Replacements in a nanobody designed against a YheU family protein

The target is a YheU family protein from Cellvibrionales.

Target sequence: MIQIPPHRLSDELLTALLEDFIAREGTDYGFEELTLQAKRQRLRRQVDRGDVVITFDPVTESCNLLSRQQFRQLADSP

Starting nanobody, numbered sequentially along the chain: QVQLVESGGGLVQSGDSLRLSCTASGRSIRNLHLGWYRQAPGKRRELVADINEGGSTYYADSVKGRFTISRDNTKDTVYLQMNSLKPEDTAVYYCNALDHAAARFYWGKGTQVTVSS

The two are predicted to dock like this:
């Protein structure tokens, strides 16, 4: 599991990853429906702060987004 | 289709310098985001340095001031100049290219750098 800093990704590619993650989550928990753009902006801030980490798996050759807690749990497993 | 081949690794003493090269074949690097990762024994592969299509660079804190990444688009080659090497720099170094248009990552097979005390 390899961490990809967000600065390496173009805005276009990063946006696509954020939108894929939002679609996969599927659930809007909040008291009001947020637009895709608003959800994307919130997730983008989380990525920029490091609360959400972009990962690349060299076995599957795919990217994913994990919470910082999820990523640390994987780091503690051999 | 891009193939990346690293060279320039080896065994050196603490304080020495090495220059790694990574040559791409199959297409020009002009539109690729290029980088160097490293993996020490028992550790995860980590970003060392990267350089975007326009020449802007980024360095991990552990190598700032000691390592310099550069690119030569006419030779389809990215370099990592490593100065003031420390035993902690011992790792397999991997060249990496990102094609944003294709959403593809390319990786070299790695070159070993060993720094003895």
């Amino acid at each position: 599991m390899i961490q990809i800093p967000p600065h390496r990704l173009s805005d276009e590619l990063l946006t696509a990853l954020l939108e894929d993650f939002i679609a996969r989550e599927g659930t809007d928990y909040g008291f009001e429906e947020l637009t895709l753009q608003a959800k994307r902006q919130r997730l983008r801030r989380q990525v920029d702060r490091g609360d959400v980490v972009i990962t690349f798996d060299p076995v599957t050759e795919s990217c994913n987004l994990l919470s910082r807690q999820q990523f640390r749990q994987l780091a503690d497993s051999p | 289709q891009v193939q990346l081949v690293e060279s320039g690794g080896g065994l050196v003493q603490s304080g020495d310098s090495l220059r790694l090269s990574c040559t791409a074949s199959g297409r020009s690097i002009r539109n690729l985001h290029l980088g160097w990762y490293r993996q020490a024994p028992g550790k995860r592969r980590e970003l060392v340095a990267d350089i975007n299509e326009g020449g802007s660079t980024y360095y991990a804190d552990s190598v700032k001031g000691r390592f310099t990444i550069s690119r030569d688009n006419t030779k389809d080659t990215v370099y990592l100049q490593m100065n003031s090497l420390k035993p902690e720099d011992t790792a397999v170094y991997y060249c990496n290219a990102l094609d944003h248009a294709a959403a593809r990552f390319y990786w070299g097979k790695g070159t070993q750098v060993t720094v003895s005390s």

The structures and the effect of each replacement are inferred from computer predictions, not measured.

What happens with D50W, which puts tryptophan in place of an aspartate in the binder's CDR2?

Prediction: The mutant scores below the starting design, which remains the running best. Asp50 hydrogen bonds to the target's His7 and lies against both His7 and Arg8, where its negative charge should suit the arginine. With tryptophan there is no reliable model of the complex, perhaps because the large, neutral ring fits this polar spot poorly.

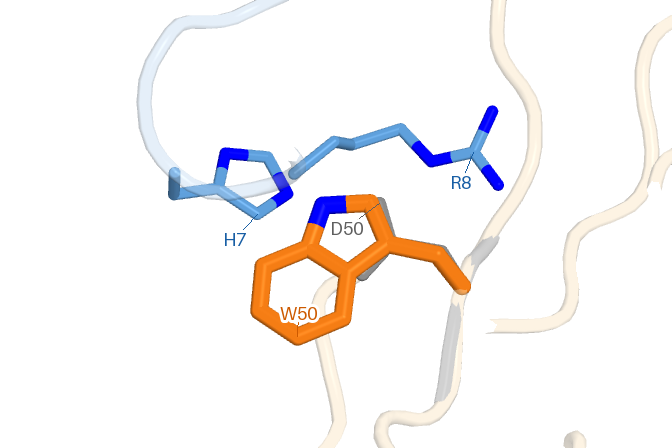
D50W laid onto the earlier design's pose, with the old side chain in gray, the new one in orange and the target's His7 and Arg8 in blue. The close-ups each come from a single predicted structure, whose polar contacts are dashed; the description keeps to bonds found in a majority of the models.

What does G35A do by adding a methyl group in the binder's CDR1?

Prediction: This mutant is predicted to bind more tightly, and it becomes the running best. Gly35 only grazes the target's Arg8, and so does Ala35, so the contacts do not explain the gain. Alanine may fill a little space or steady the backbone.

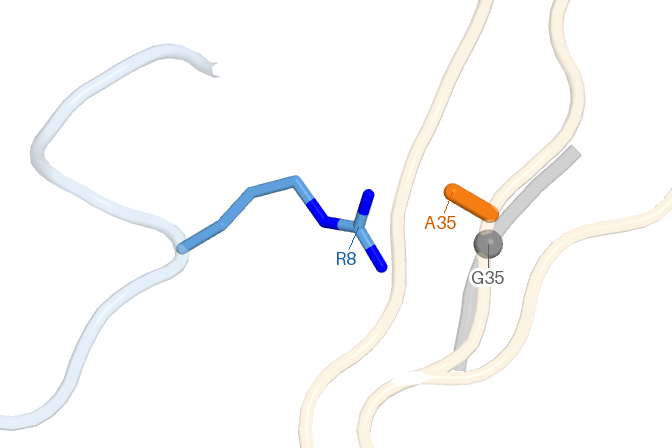
G35A beside the target's Arg8.

With Ala35 in place, how does the CDR2 replacement D50Q fare?

Prediction: It scores far below the running best. Glutamine can still form hydrogen bonds, but it is longer than aspartate and uncharged, and the binder can no longer be placed on the target with confidence. Asp50's contact with the target's His7 and Arg8 seems to need more than polarity alone.

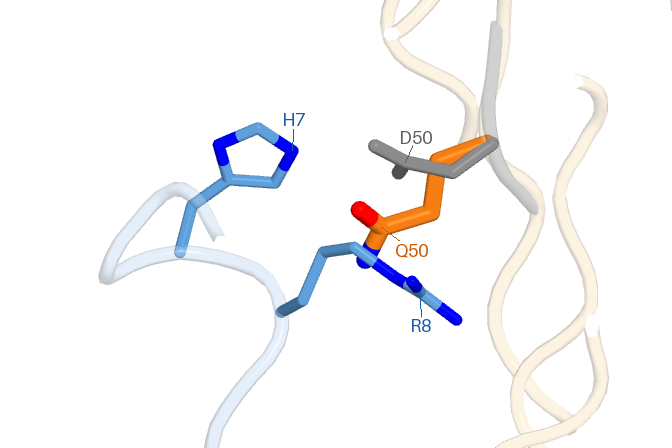
D50Q laid onto the earlier design's pose, with the target's His7 and Arg8.

What follows from A35L, a further increase in size at this CDR1 position?

Prediction: Much weaker binding is expected, so Ala35 stays. Alanine sits just within reach of the target's Arg8, whereas the leucine mutant has no dependable pose. Taken with the glycine result, this suggests room for a methyl group but not for a large, branched side chain.

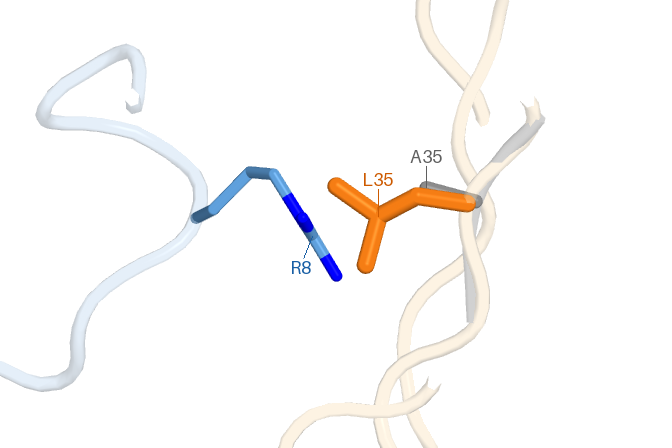
A35L overlaid on the earlier design's pose, near the target's Arg8.

How does D50W behave in a binder that carries Ala35?

Prediction: The mutant scores far below the running best. Once again, giving up the aspartate that meets the target's His7 and Arg8 leaves the arrangement of the complex uncertain. Tryptophan is disfavored here whether binder position 35 holds glycine or alanine.

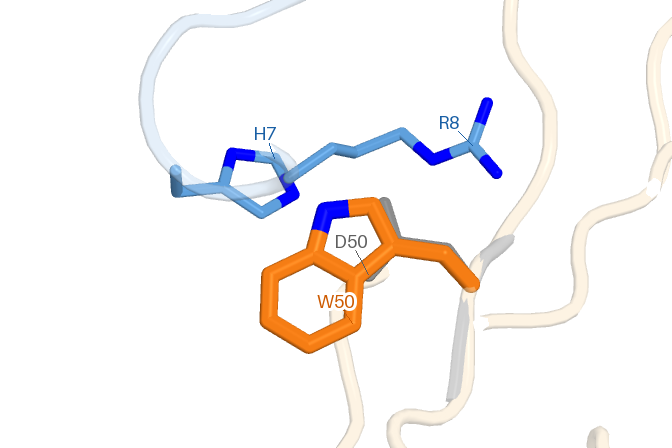
D50W overlaid on the earlier design's pose, beside the target's His7 and Arg8.

What is the effect of L98I, which moves the branch point of a side chain in the binder's CDR3?

Prediction: It scores above the running best and is carried forward. In the Ala35 design, Leu98 only brushes the target's Arg8, Leu9 and Leu13. Ile98 rests against Arg8, and the binder's Phe105 gains contact with the target's Leu9. Leucine and isoleucine are alike in size and both hydrophobic, so the likely cause is shape, with branching near the backbone allowing a closer fit.

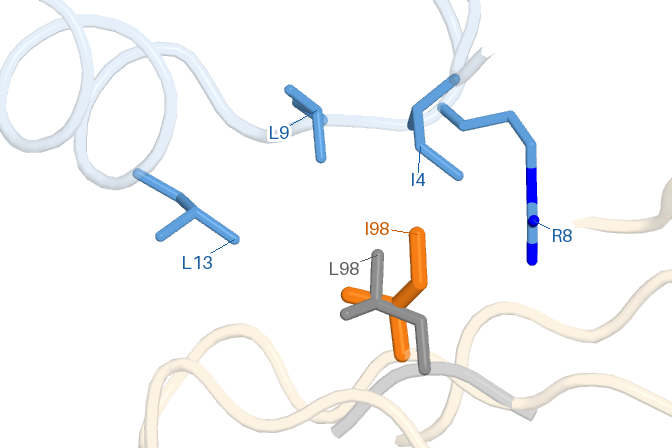
L98I among the target's Ile4, Arg8, Leu9 and Leu13.

What happens when L34D in CDR1 is combined with N96Y in CDR3?

Prediction: The mutant is predicted to bind far more weakly, and neither replacement is kept. The binder's Leu34 makes only glancing contact with the target's Arg8, while Asn96 hydrogen bonds to that arginine. The double mutant yields no trustworthy pose. Tyrosine might crowd Arg8, or aspartate might unsettle a position that usually faces the nanobody's core, but the effects cannot be separated.

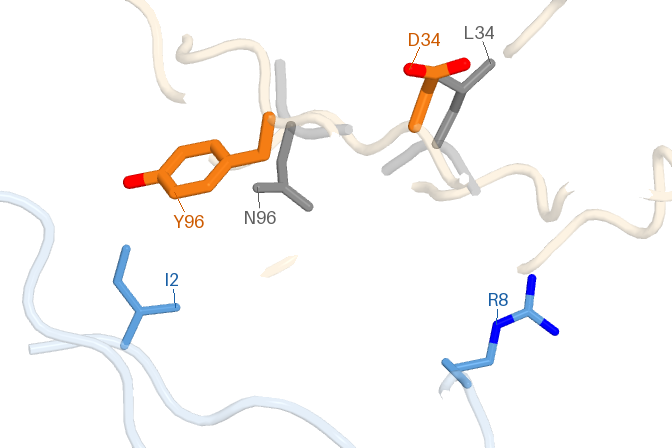
N96Y and L34D, with the target's Ile2 and Arg8.

And when L34D is paired with the CDR3 replacement F105R?

Prediction: This pair also scores far below the running best. The binder's Phe105 covers a hydrophobic patch formed by the target's Ile4, Leu9, Phe56 and Cys63, and after the replacements no convincing complex emerges. A charged arginine would seem ill suited to that patch, though L34D could account for some or all of the loss.

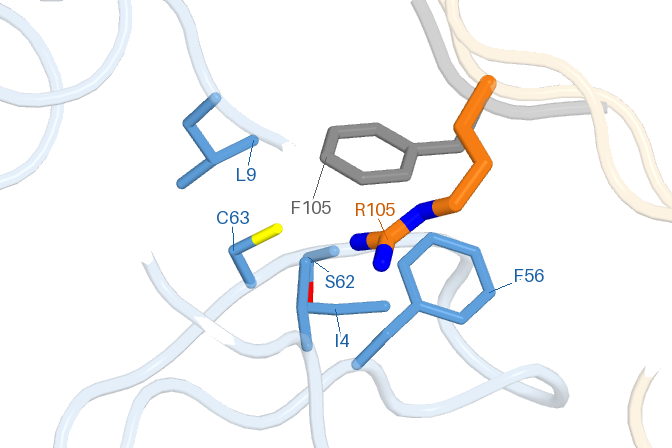
F105R laid onto the earlier design's pose, with the target's Ile4, Leu9, Phe56, Ser62 and Cys63.

What do H100N and R104K, both in the binder's CDR3, do together?

Prediction: Tighter binding is predicted, and both join the running best. Asn100 keeps histidine's hydrogen bonds to the target backbone at Arg8 and Ser10 and still lies against Leu9 and Ser10, though no longer against Leu13. The binder's Ile98 now also reaches the target's Leu9. Neither arginine nor lysine at binder position 104 touches the target consistently. The smaller asparagine may let the loop settle closer, but neither replacement can be credited alone.

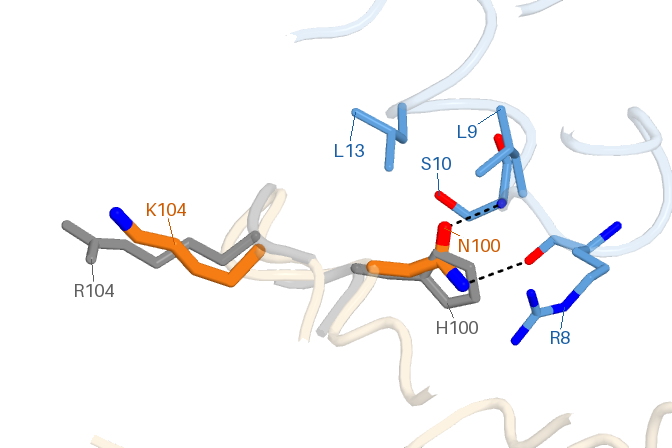
H100N and R104K, with the target's Arg8, Leu9, Ser10 and Leu13.

How does the binder respond to A103L, which enlarges a hydrophobic side chain in CDR3?

Prediction: The mutant scores far below the running best. Ala103 sits against Leu13, in a helix of the target, and Leu103 does the same, so the contacts offer no explanation. Possibly the extra bulk is hard to accommodate between loop and helix.

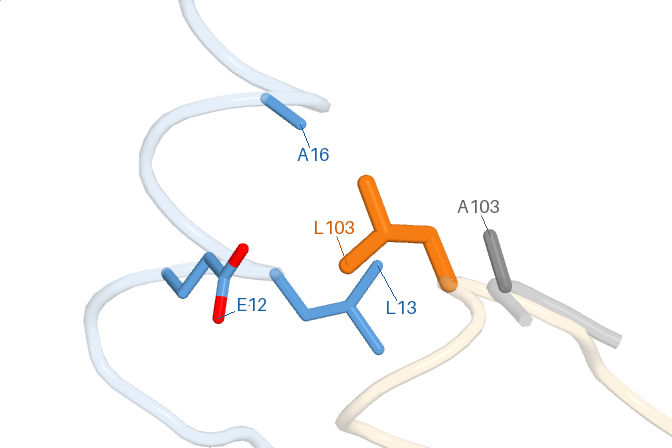
A103L beside the target's Glu12, Leu13 and Ala16.

What comes of F105T, which trades an aromatic ring in CDR3 for a small polar side chain?

Prediction: The mutant is expected to bind more weakly, so Phe105 stays. Phenylalanine spans the target's Ile4, Leu9, Phe56 and Cys63, whereas threonine reaches only Phe56. Because this replacement is made alone, it points to the value of covering the hydrophobic patch broadly.

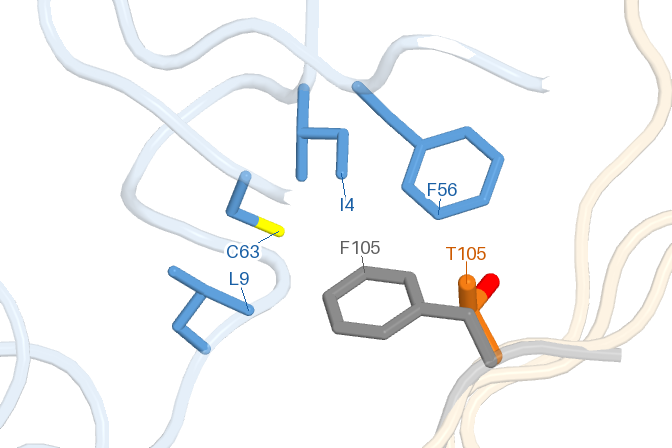
F105T with the target's Ile4, Leu9, Phe56 and Cys63.

What about I98V and F105P together in CDR3?

Prediction: They score far below the running best. Ile98 packs against the target's Arg8 and Leu9, but the shorter Val98 merely skims these and Leu13. Pro105 keeps the target's Ile4 and Phe56 while losing Leu9 and Cys63, and the binder's Asp50 stops packing against the target's His7. Thinner packing is a plausible cause, and proline may also distort the backbone, though each replacement's share is unknown.

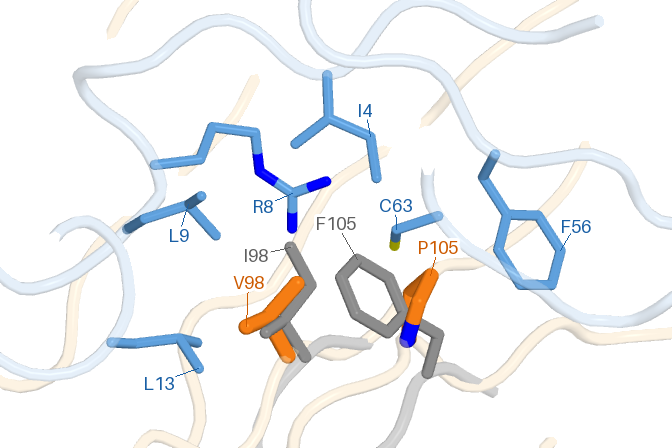
F105P and I98V, with the target's Ile4, Arg8, Leu9, Leu13, Phe56 and Cys63.

How does a mutant with L34A in CDR1 and A97T in CDR3 compare?

Prediction: It scores about level with the running best and is not adopted. Ala34 grazes the target's Arg8 as leucine does, and Thr97 gains a faint touch on Arg8 where alanine has no steady contact. The binder's His33 loses its backbone hydrogen bond to Arg8, and Phe105 loses the target's Leu9, with no evident net cost.

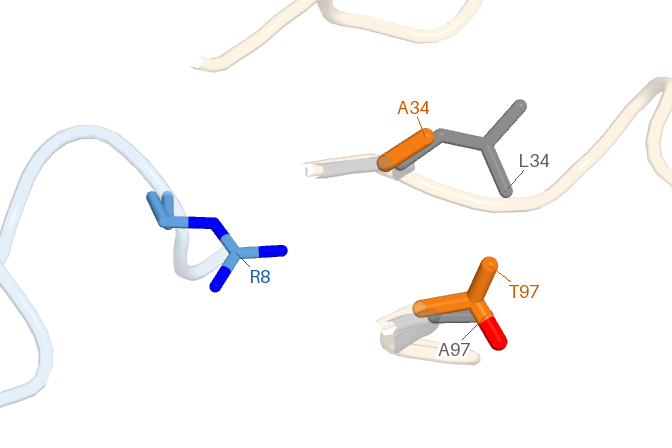
L34A and A97T near the target's Arg8.

What does N96S do by shortening a polar side chain in the binder's CDR3?

Prediction: Predicted binding is essentially unchanged, and the running best keeps Asn96. Serine preserves the hydrogen bond to the target's Arg8, and the binder's Ala35 now packs against that arginine. Either small polar side chain appears able to do the job.

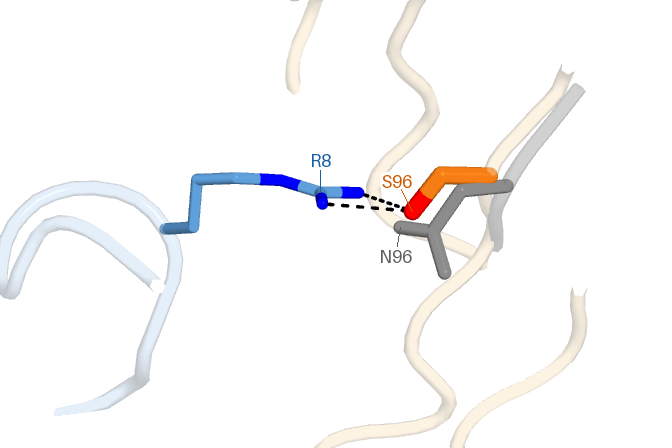
N96S beside the target's Arg8.

What happens with D50H, which brings an imidazole ring into CDR2?

Prediction: The mutant scores far below the running best. Aspartate has a defined place against the target's His7 and Arg8, but with histidine the binder's position is uncertain. Histidine, glutamine and tryptophan are all larger than aspartate and all lack its negative charge, so size, charge or both may matter.

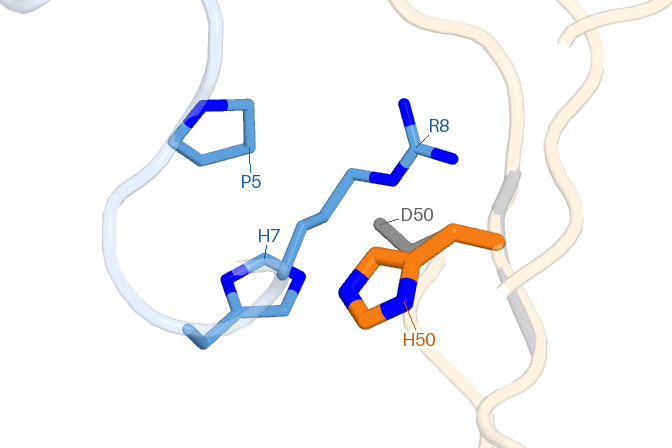
D50H laid onto the earlier design's pose, with the target's Pro5, His7 and Arg8.

How does I98T fare, keeping the branch in this CDR3 side chain while introducing a hydroxyl?

Prediction: Far weaker binding is predicted, and Ile98 is retained. Thr98 forms a hydrogen bond to the target's Arg8 but gives up isoleucine's packing against Arg8 and Leu9. The new polar contact apparently cannot make up for the lost nonpolar fit.

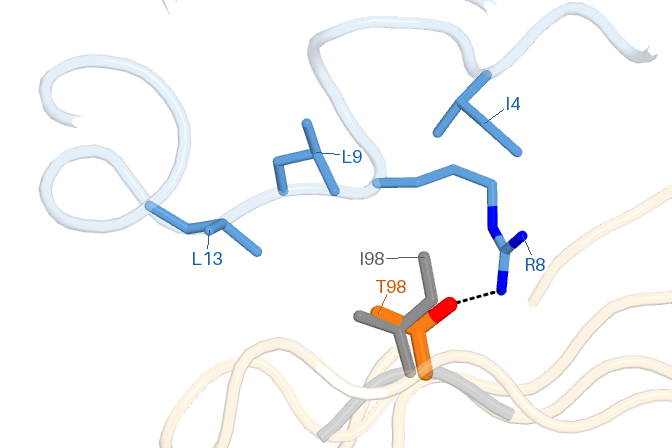
I98T among the target's Ile4, Arg8, Leu9 and Leu13.

What is the effect of L34M, an exchange of hydrophobic side chains in CDR1?

Prediction: The mutant scores on a par with the running best, which keeps Leu34. Methionine, like leucine, has only marginal contact with the target's Arg8. This fits a position whose side chain contributes little directly to the interface.

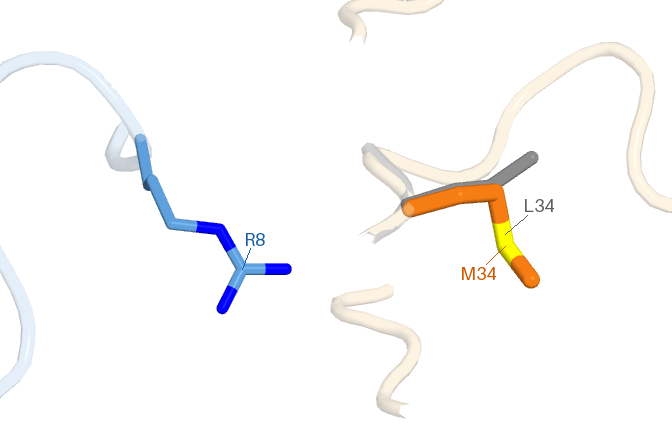
L34M near the target's Arg8.

What follows from I98F, which places an aromatic ring at this CDR3 position?

Prediction: It scores far below the running best. Phe98 lies against the target's Leu9 and Leu13 instead of Arg8 and Leu9. The binder's Asn100 gains a hydrogen bond to the target's Ser10, but Phe105 loses the target's Leu9 and Cys63. The ring may displace its neighbor from part of the hydrophobic patch, suggesting that position 98 needs a particular shape as well as a nonpolar surface.

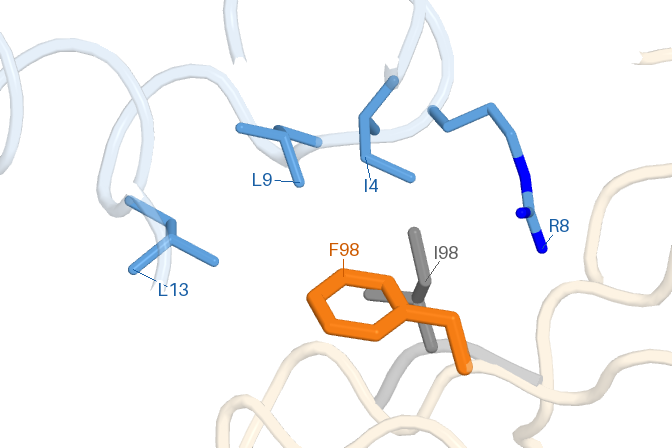
I98F among the target's Ile4, Arg8, Leu9 and Leu13.

Which design comes out best overall?

It carries G35A, L98I, H100N and R104K. It scores far above the starting design, and its modelled interface is moderately confident.

Final sequence: QVQLVESGGGLVQSGDSLRLSCTASGRSIRNLHLAWYRQAPGKRRELVADINEGGSTYYADSVKGRFTISRDNTKDTVYLQMNSLKPEDTAVYYCNAIDNAAAKFYWGKGTQVTVSS

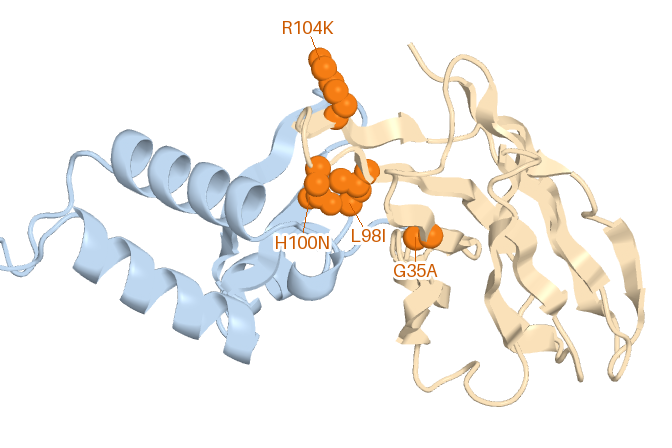
The whole final complex, with the target in pale blue, the binder in pale orange and the side chains that differ from the start as orange spheres.

What does this target want from a binder?

The predictions favor compact polar groups around the target's His7 and Arg8. The binder's His33, Tyr37 and Asn96 hydrogen bond to Arg8, with serine serving about equally at 96. Asp50 meets both target residues, and glutamine, histidine and tryptophan are all disfavored in its place. At nearby binder position 35, alanine is preferred to glycine and strongly preferred to leucine.

In CDR3, the predictions favor isoleucine at 98, against the target's Arg8 and Leu9, over leucine and especially over threonine or phenylalanine. They prefer phenylalanine to threonine at 105, covering the target's Ile4, Leu9, Phe56 and Cys63, and alanine to leucine at 103, beside the target's Leu13. Binder position 100 supplies hydrogen bonds to the target backbone, with asparagine favored when accompanied by Lys104. Asp34, Tyr96, Val98, Arg105 and Pro105 appear only in double mutants that score far lower, so they call for caution without being individually to blame.

The binder's framework completes the modelled interface: Tyr37, Arg45 and Trp107 meet the target's Ile2, Trp107 also meets its Phe56, Leu47 its Pro5, and Arg44 its Phe71 and Ala75. In CDR2, Tyr58 rests against the target's His7. No mutant varies these positions, so their preferences remain untested.